The target was small ribosomal subunit protein uS8 from Halothermothrix orenii.

Target sequence: MNITDPIADMLTRIRNANDTNKDVVNIPASNMKISIARILKEEGYIKDYKVIEKKPQNALRIYLKYSKNGEKVISGLKRISKPGLRVYVKKDEVPKVLGGLGIAVLSTSRGILTDKQARQEGIGGEVLCYVW

Starting minibinder sequence: DEEEFRRKLNLLEVTFDFYKEVLGKIYSKFKGSDDDSSLAKRLFETLLELASKAKKVIEQAKKAKAMRMVREGERRLRRFEREIRRLRRLLRQ

Backbone model:
């Protein structure tokens, strides 16, 4: 397997599943991806997630969320920091996505946080992605 | 130093491109709607603010005599300004 950006792969799999109105998407698990899924659930973008034990590698199962009109709850997903062009922010540069209507997901010294959580902690980090 | 200026320019470029993308999508749907016009105006003002911030980073790089970063910043700022002009014309339709 030759995936150079596993986070971008995760976001693409979620986007494709949402665009085809699927209820579930399965993604190769990792601690980073599980942390991103946790934030998506906490922020109300997905219904739930589970880690399914499998060999040779675990699966991260994400239960997608749709409004009562059938509209995608996730309007968009954008990979920000990539291999080859990393994006870091200091504590006073933590972005506010669409005035707060979306979120930024950051990798920080205290783990994977939203932009709001990073501002509350007074820390910066690497901006992994935007979700809105 | 050069890495810090590059970091700031990269952040501004990524942020600019994100808001440009969102504005472009809203514009294709908002034509004739007052509510969407207000959001589009706000997003456009954000693009102007980002270009202004790029100018400040360039001035700081000039003061530090980091001339490679000045050239990089100016190339990015010219692109921002071209995109802003294009979007301004589209929003006036």

All structures and effects on binding were computed predictions, plausible but not measured.

Trial 1 introduced E3K/L12A/A54L into the starting design, the initial reference. Predicted binding was improved, and the variant became the reference. None of these binder positions touched the target consistently before or after editing. Binder N10 gained packing against target L85, but the contacts did not reveal which edit was responsible.

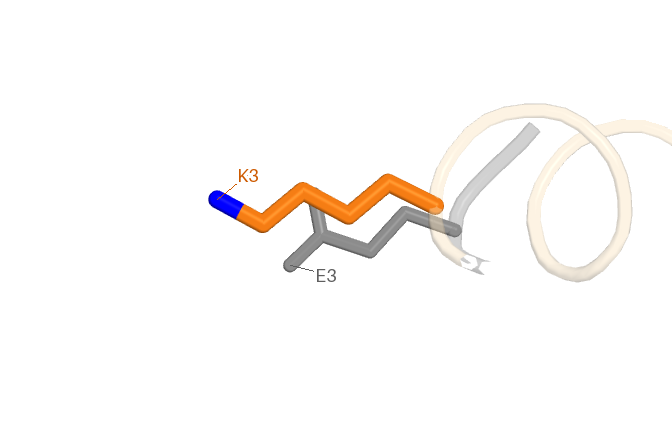
Binder edit E3K, with the old side chain gray and the new one orange; target residues, blue in close-ups, are too distant to appear here. In every panel, a dashed line is a polar contact in that particular model; the text counts only contacts that most of the models share.

Trial 2 tested E4Y/F18W, which was predicted to impair binding severely. In the reference, binder E4 formed a salt bridge with target K90, and binder F18 lay against target K78, V97, L98, Y130 and W132. The variant could not be placed reliably. Loss of the charge pair or crowding of this largely hydrophobic patch by tryptophan may have contributed.

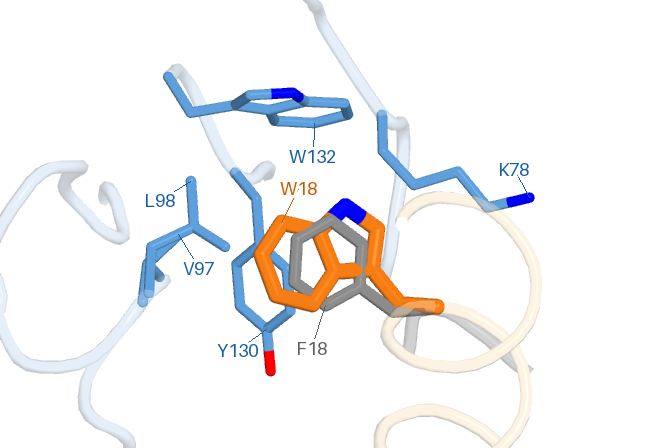
Binder edit F18W with target K78, V97, L98, Y130 and W132.

In trial 3, R7T/K8Y/T15I greatly reduced predicted binding. Binder R7 had hydrogen-bonded to the backbone of target Y88 and paired with target E93, whereas binder K8 and T15 only grazed the target. The new binding mode was uncertain, but threonine, short and neutral, was unlikely to replace the arginine's interactions.

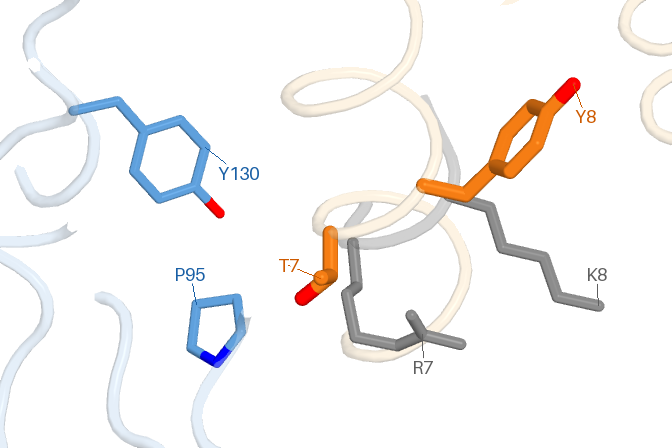
Binder edits R7T/K8Y with target P95 and Y130, the old binder superimposed on the new pose.

The trial 4 variant, D1N/L11R, was expected to be a much weaker binder. Binder D1 had no lasting target contact, while binder L11 rested against target V89 and E93. No dependable pose emerged. L11R was the likelier cause, suggesting that the site favored nonpolar packing despite the nearby glutamate.

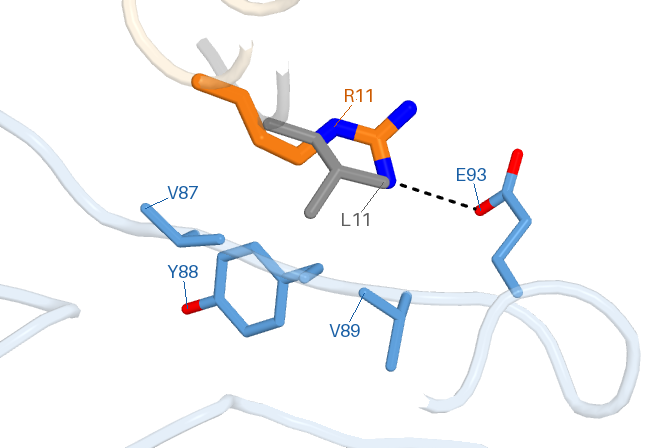
Binder edit L11R with target V87, Y88, V89 and E93.

Trial 5 combined T15M/F18E, and predicted binding fell sharply. Binder T15 had only brushed target Y130, but binder F18 had occupied the hydrophobic patch. Although the variant's contacts were unresolved, burying a carboxylate there would probably have cost more than pairing with target K78 could repay.

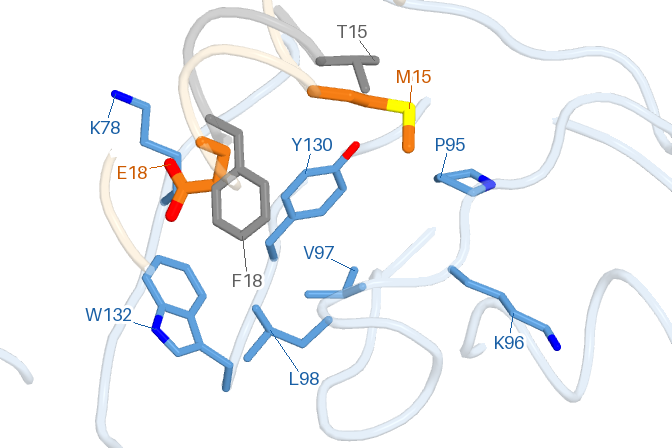
Binder edits T15M/F18E with target K78, P95, K96, V97, L98, Y130 and W132.

Trial 6 tested T15N/E45N/L87F, which was predicted to improve binding and became the reference. Binder N15 formed a hydrogen bond with target Y130, where threonine had made only glancing contact. Binder V22 also gained packing against target W132, while binder V14 lost its packing against target V87. Since binder positions 45 and 87 remained without steady target contacts, the longer polar reach of asparagine at position 15 was the most plausible explanation, though that edit was not tested alone.

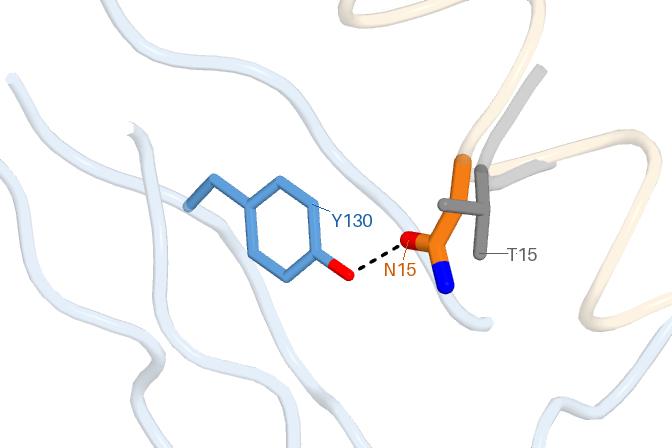
Binder edit T15N with target Y130.

With N10D/L11R/L43K in trial 7, predicted binding was greatly reduced. Binder N10 had packed against target L85 and binder L11 against target V89 and E93, while binder L43 skimmed target L98. All three became charged, and the pose was unreliable. The result again implicated L11R without separating it from the other edits.

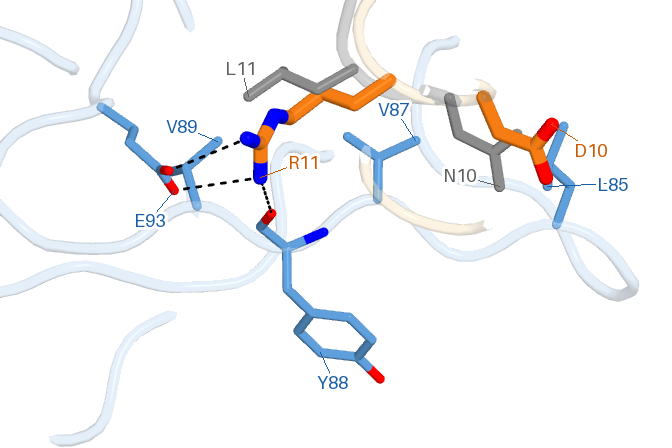
Binder edits N10D/L11R with target L85, V87, Y88, V89 and E93.

In trial 8, V22M/L43F left predicted binding essentially unchanged, and the reference was kept. Binder M22 retained the valine's contact with target W132 but not with target L98, against which binder F43 now packed. Binder Y19 lost its hydrogen bond to the backbone of target K96. These gains and losses may have offset one another.

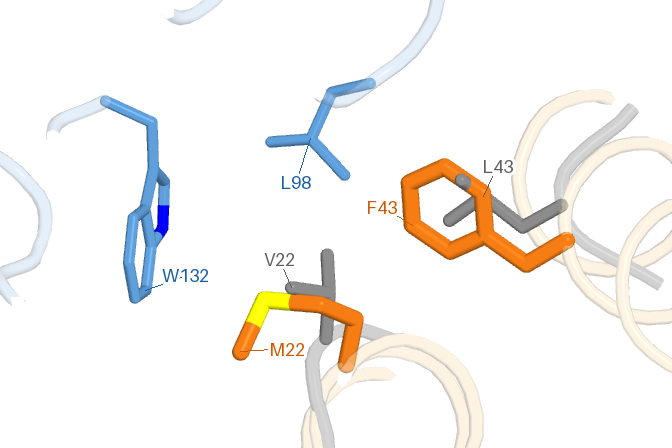
Binder edits V22M/L43F with target L98 and W132.

Trial 9 introduced L11F/N15W/F18I, giving what was expected to be a far weaker binder. The edits replaced the leucine on target V89, the hydrogen-bond partner of target Y130 and the ring on the hydrophobic patch. With no trustworthy placement of the variant, their effects could not be told apart.

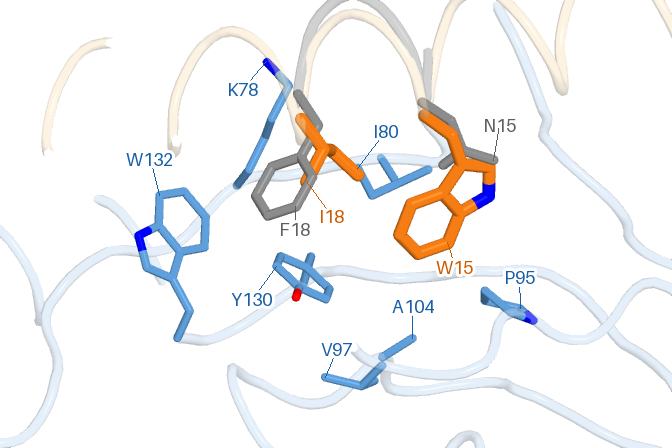
Binder edits N15W/F18I with target K78, I80, P95, V97, A104, Y130 and W132.

In trial 10, F18L/S28E/M69K was predicted to impair binding greatly. The new interface was uncertain, and of the replaced binder residues only F18 had consistently touched the target. This suggested that hydrophobicity alone was insufficient: leucine lacks the broad, flat ring that lay against target Y130 and W132. Indirect effects of the other edits remained possible.

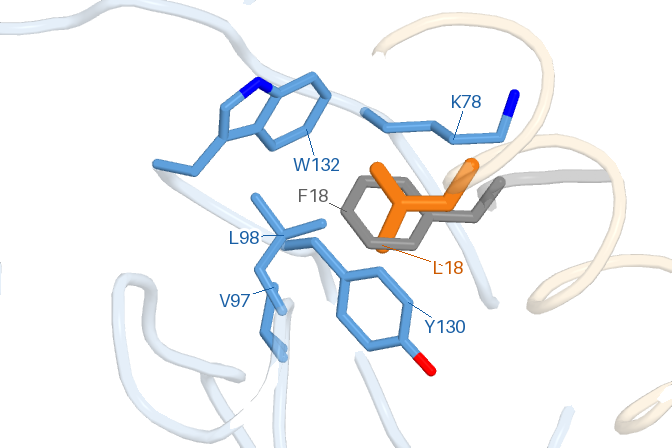
Binder edit F18L with target K78, V97, L98, Y130 and W132.

Trial 11 tested F16L/F18Y/V22Q, and predicted binding was much reduced. Binder F16 had no stable target contact, whereas binder F18 and V22 both met target L98 and W132. No reliable complex was obtained. The added hydroxyl and amide may have been poorly accommodated on this nonpolar surface.

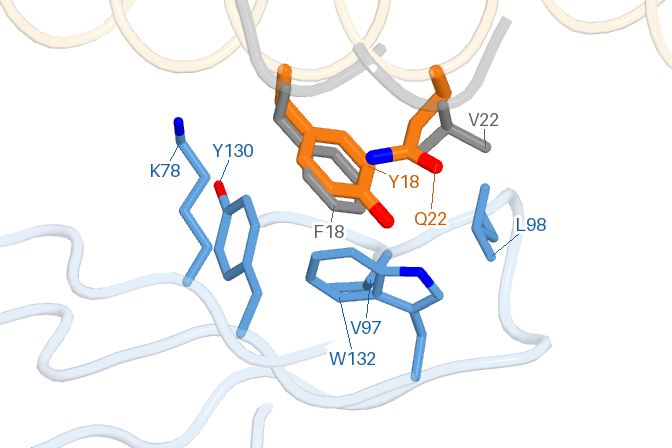
Binder edits F18Y/V22Q with target K78, V97, L98, Y130 and W132.

The trial 12 variant, R7L/V14W/E21Q, was expected to be a much weaker binder. Its edits removed the charges that paired binder R7 with target E93 and binder E21 with target K78, and enlarged the small side chain resting on target I80. The pose was doubtful, and any of these changes could have mattered.

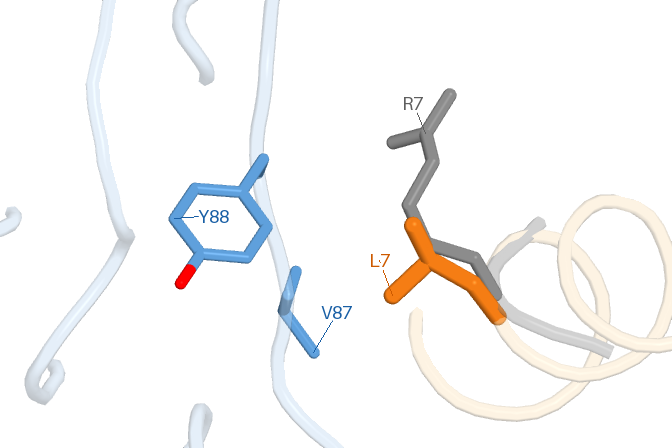
Binder edit R7L with target V87 and Y88, the old binder superimposed on the new pose.

Trial 13 combined R7K/V22L/L43V, which strongly reduced predicted binding. The variant had no well-defined placement. Lysine kept the positive charge but may have been unable to engage both target E93 and the target Y88 backbone, as arginine's branched guanidinium group had. Altered packing of binder positions 22 and 43 near target L98 was another possibility.

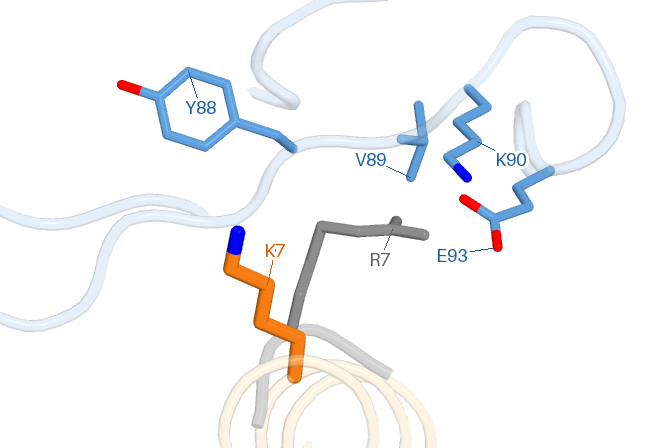
Binder edit R7K with target Y88, V89, K90 and E93.

In trial 14, D34P/K56S was predicted to improve binding slightly, and the variant became the reference. Both positions lay in the binder's second helix and made no persistent contact with the target in either design, so the contacts did not explain the small gain.

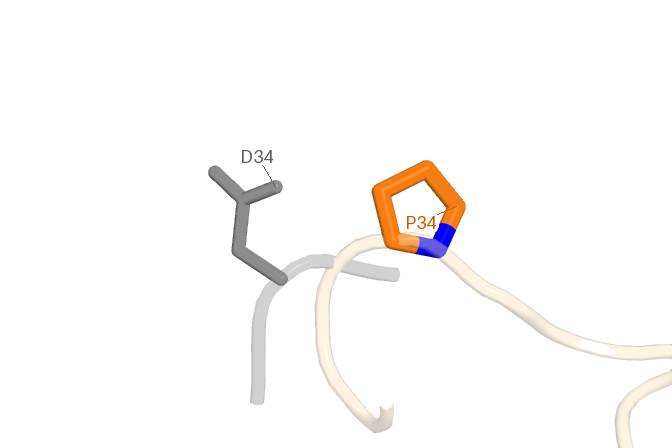
Binder edit D34P, the old binder superimposed on the new pose, with no target residue near enough to draw.

With N15V/F18V/Y19W in trial 15, predicted binding dropped steeply. Binder Y19 had packed against target L98 and hydrogen-bonded to the backbone of target K96 and L98. The edits removed its hydroxyl, the amide that bonded to target Y130 and the ring of binder F18. Each loss may have contributed, although the new contacts could not be established.

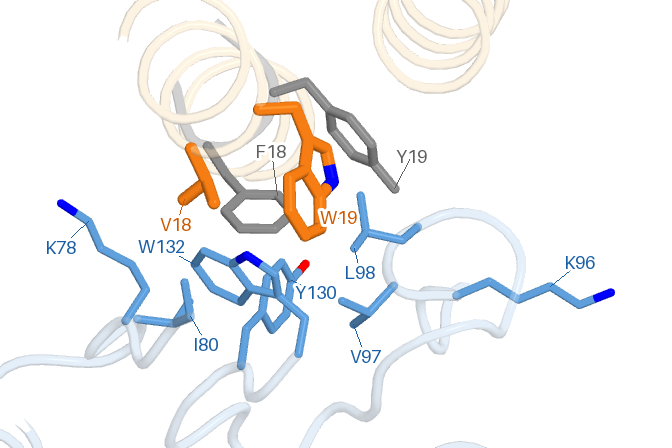
Binder edits F18V/Y19W with target K78, I80, K96, V97, L98, Y130 and W132.

Trial 16 introduced N10M/V14F/V22I, which was predicted to impair binding severely. Binder N10 and V22 made only marginal contacts in the reference, while binder V14 packed against target I80. The variant's pose was uncertain. Like trial 12, this was consistent with too little room for an aromatic ring at binder position 14.

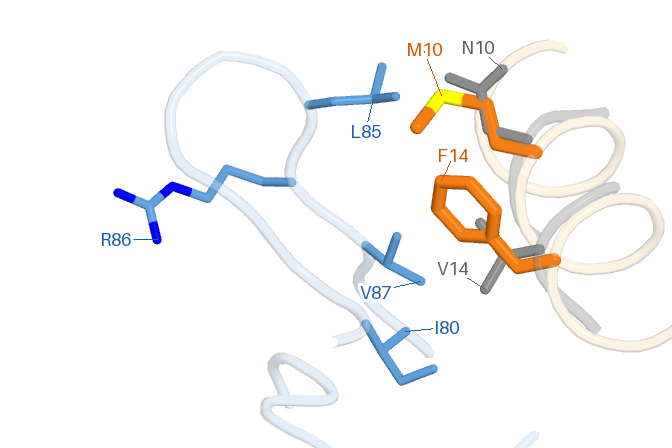
Binder edits N10M/V14F with target I80, L85, R86 and V87.

The best design was that of trial 14, carrying E3K/L12A/T15N/D34P/E45N/A54L/K56S/L87F. Its interface was confidently modelled, and it was expected to be a far stronger binder than the starting design.

Final sequence: DEKEFRRKLNLAEVNFDFYKEVLGKIYSKFKGSPDDSSLAKRLFNTLLELASKLKSVIEQAKKAKAMRMVREGERRLRRFEREIRRFRRLLRQ

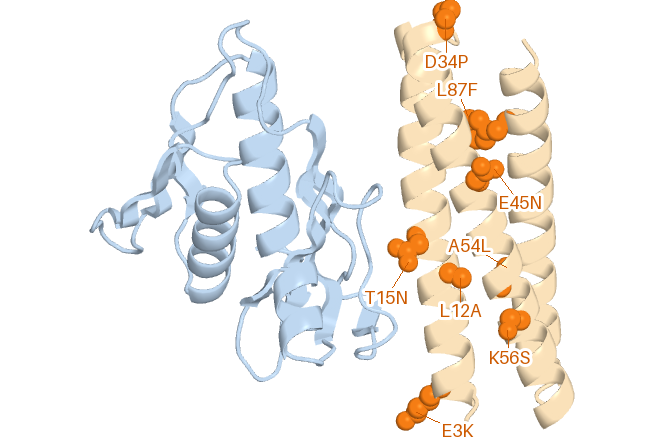
The final complex, with the target pale blue, the binder pale orange and side chains that differ from the start shown as orange spheres.

Overall, the predictions favored an interface carried by the binder's first helix. At its center was binder F18, on the target patch formed by K78, V97, L98, Y130 and W132, supported by aliphatic binder residues L11 on target V89 and V14 on target I80. Polar binder residues surrounded them: N15 bonded to target Y130, Y19 to the target backbone at K96 and L98, and R7 to target E93 and the target Y88 backbone. The acidic binder residues E4 and E21 paired with target K90 and K78, respectively.

The predictions disfavored every variant that replaced binder F18 or R7, even conservatively, as well as those with arginine or phenylalanine at binder position 11, an aromatic residue at 14 or a hydrophobic one at 15. Binder positions 22 and 43 tolerated methionine and phenylalanine together, without gain. Because edits always came in groups, these preferences for individual side chains remained inferences.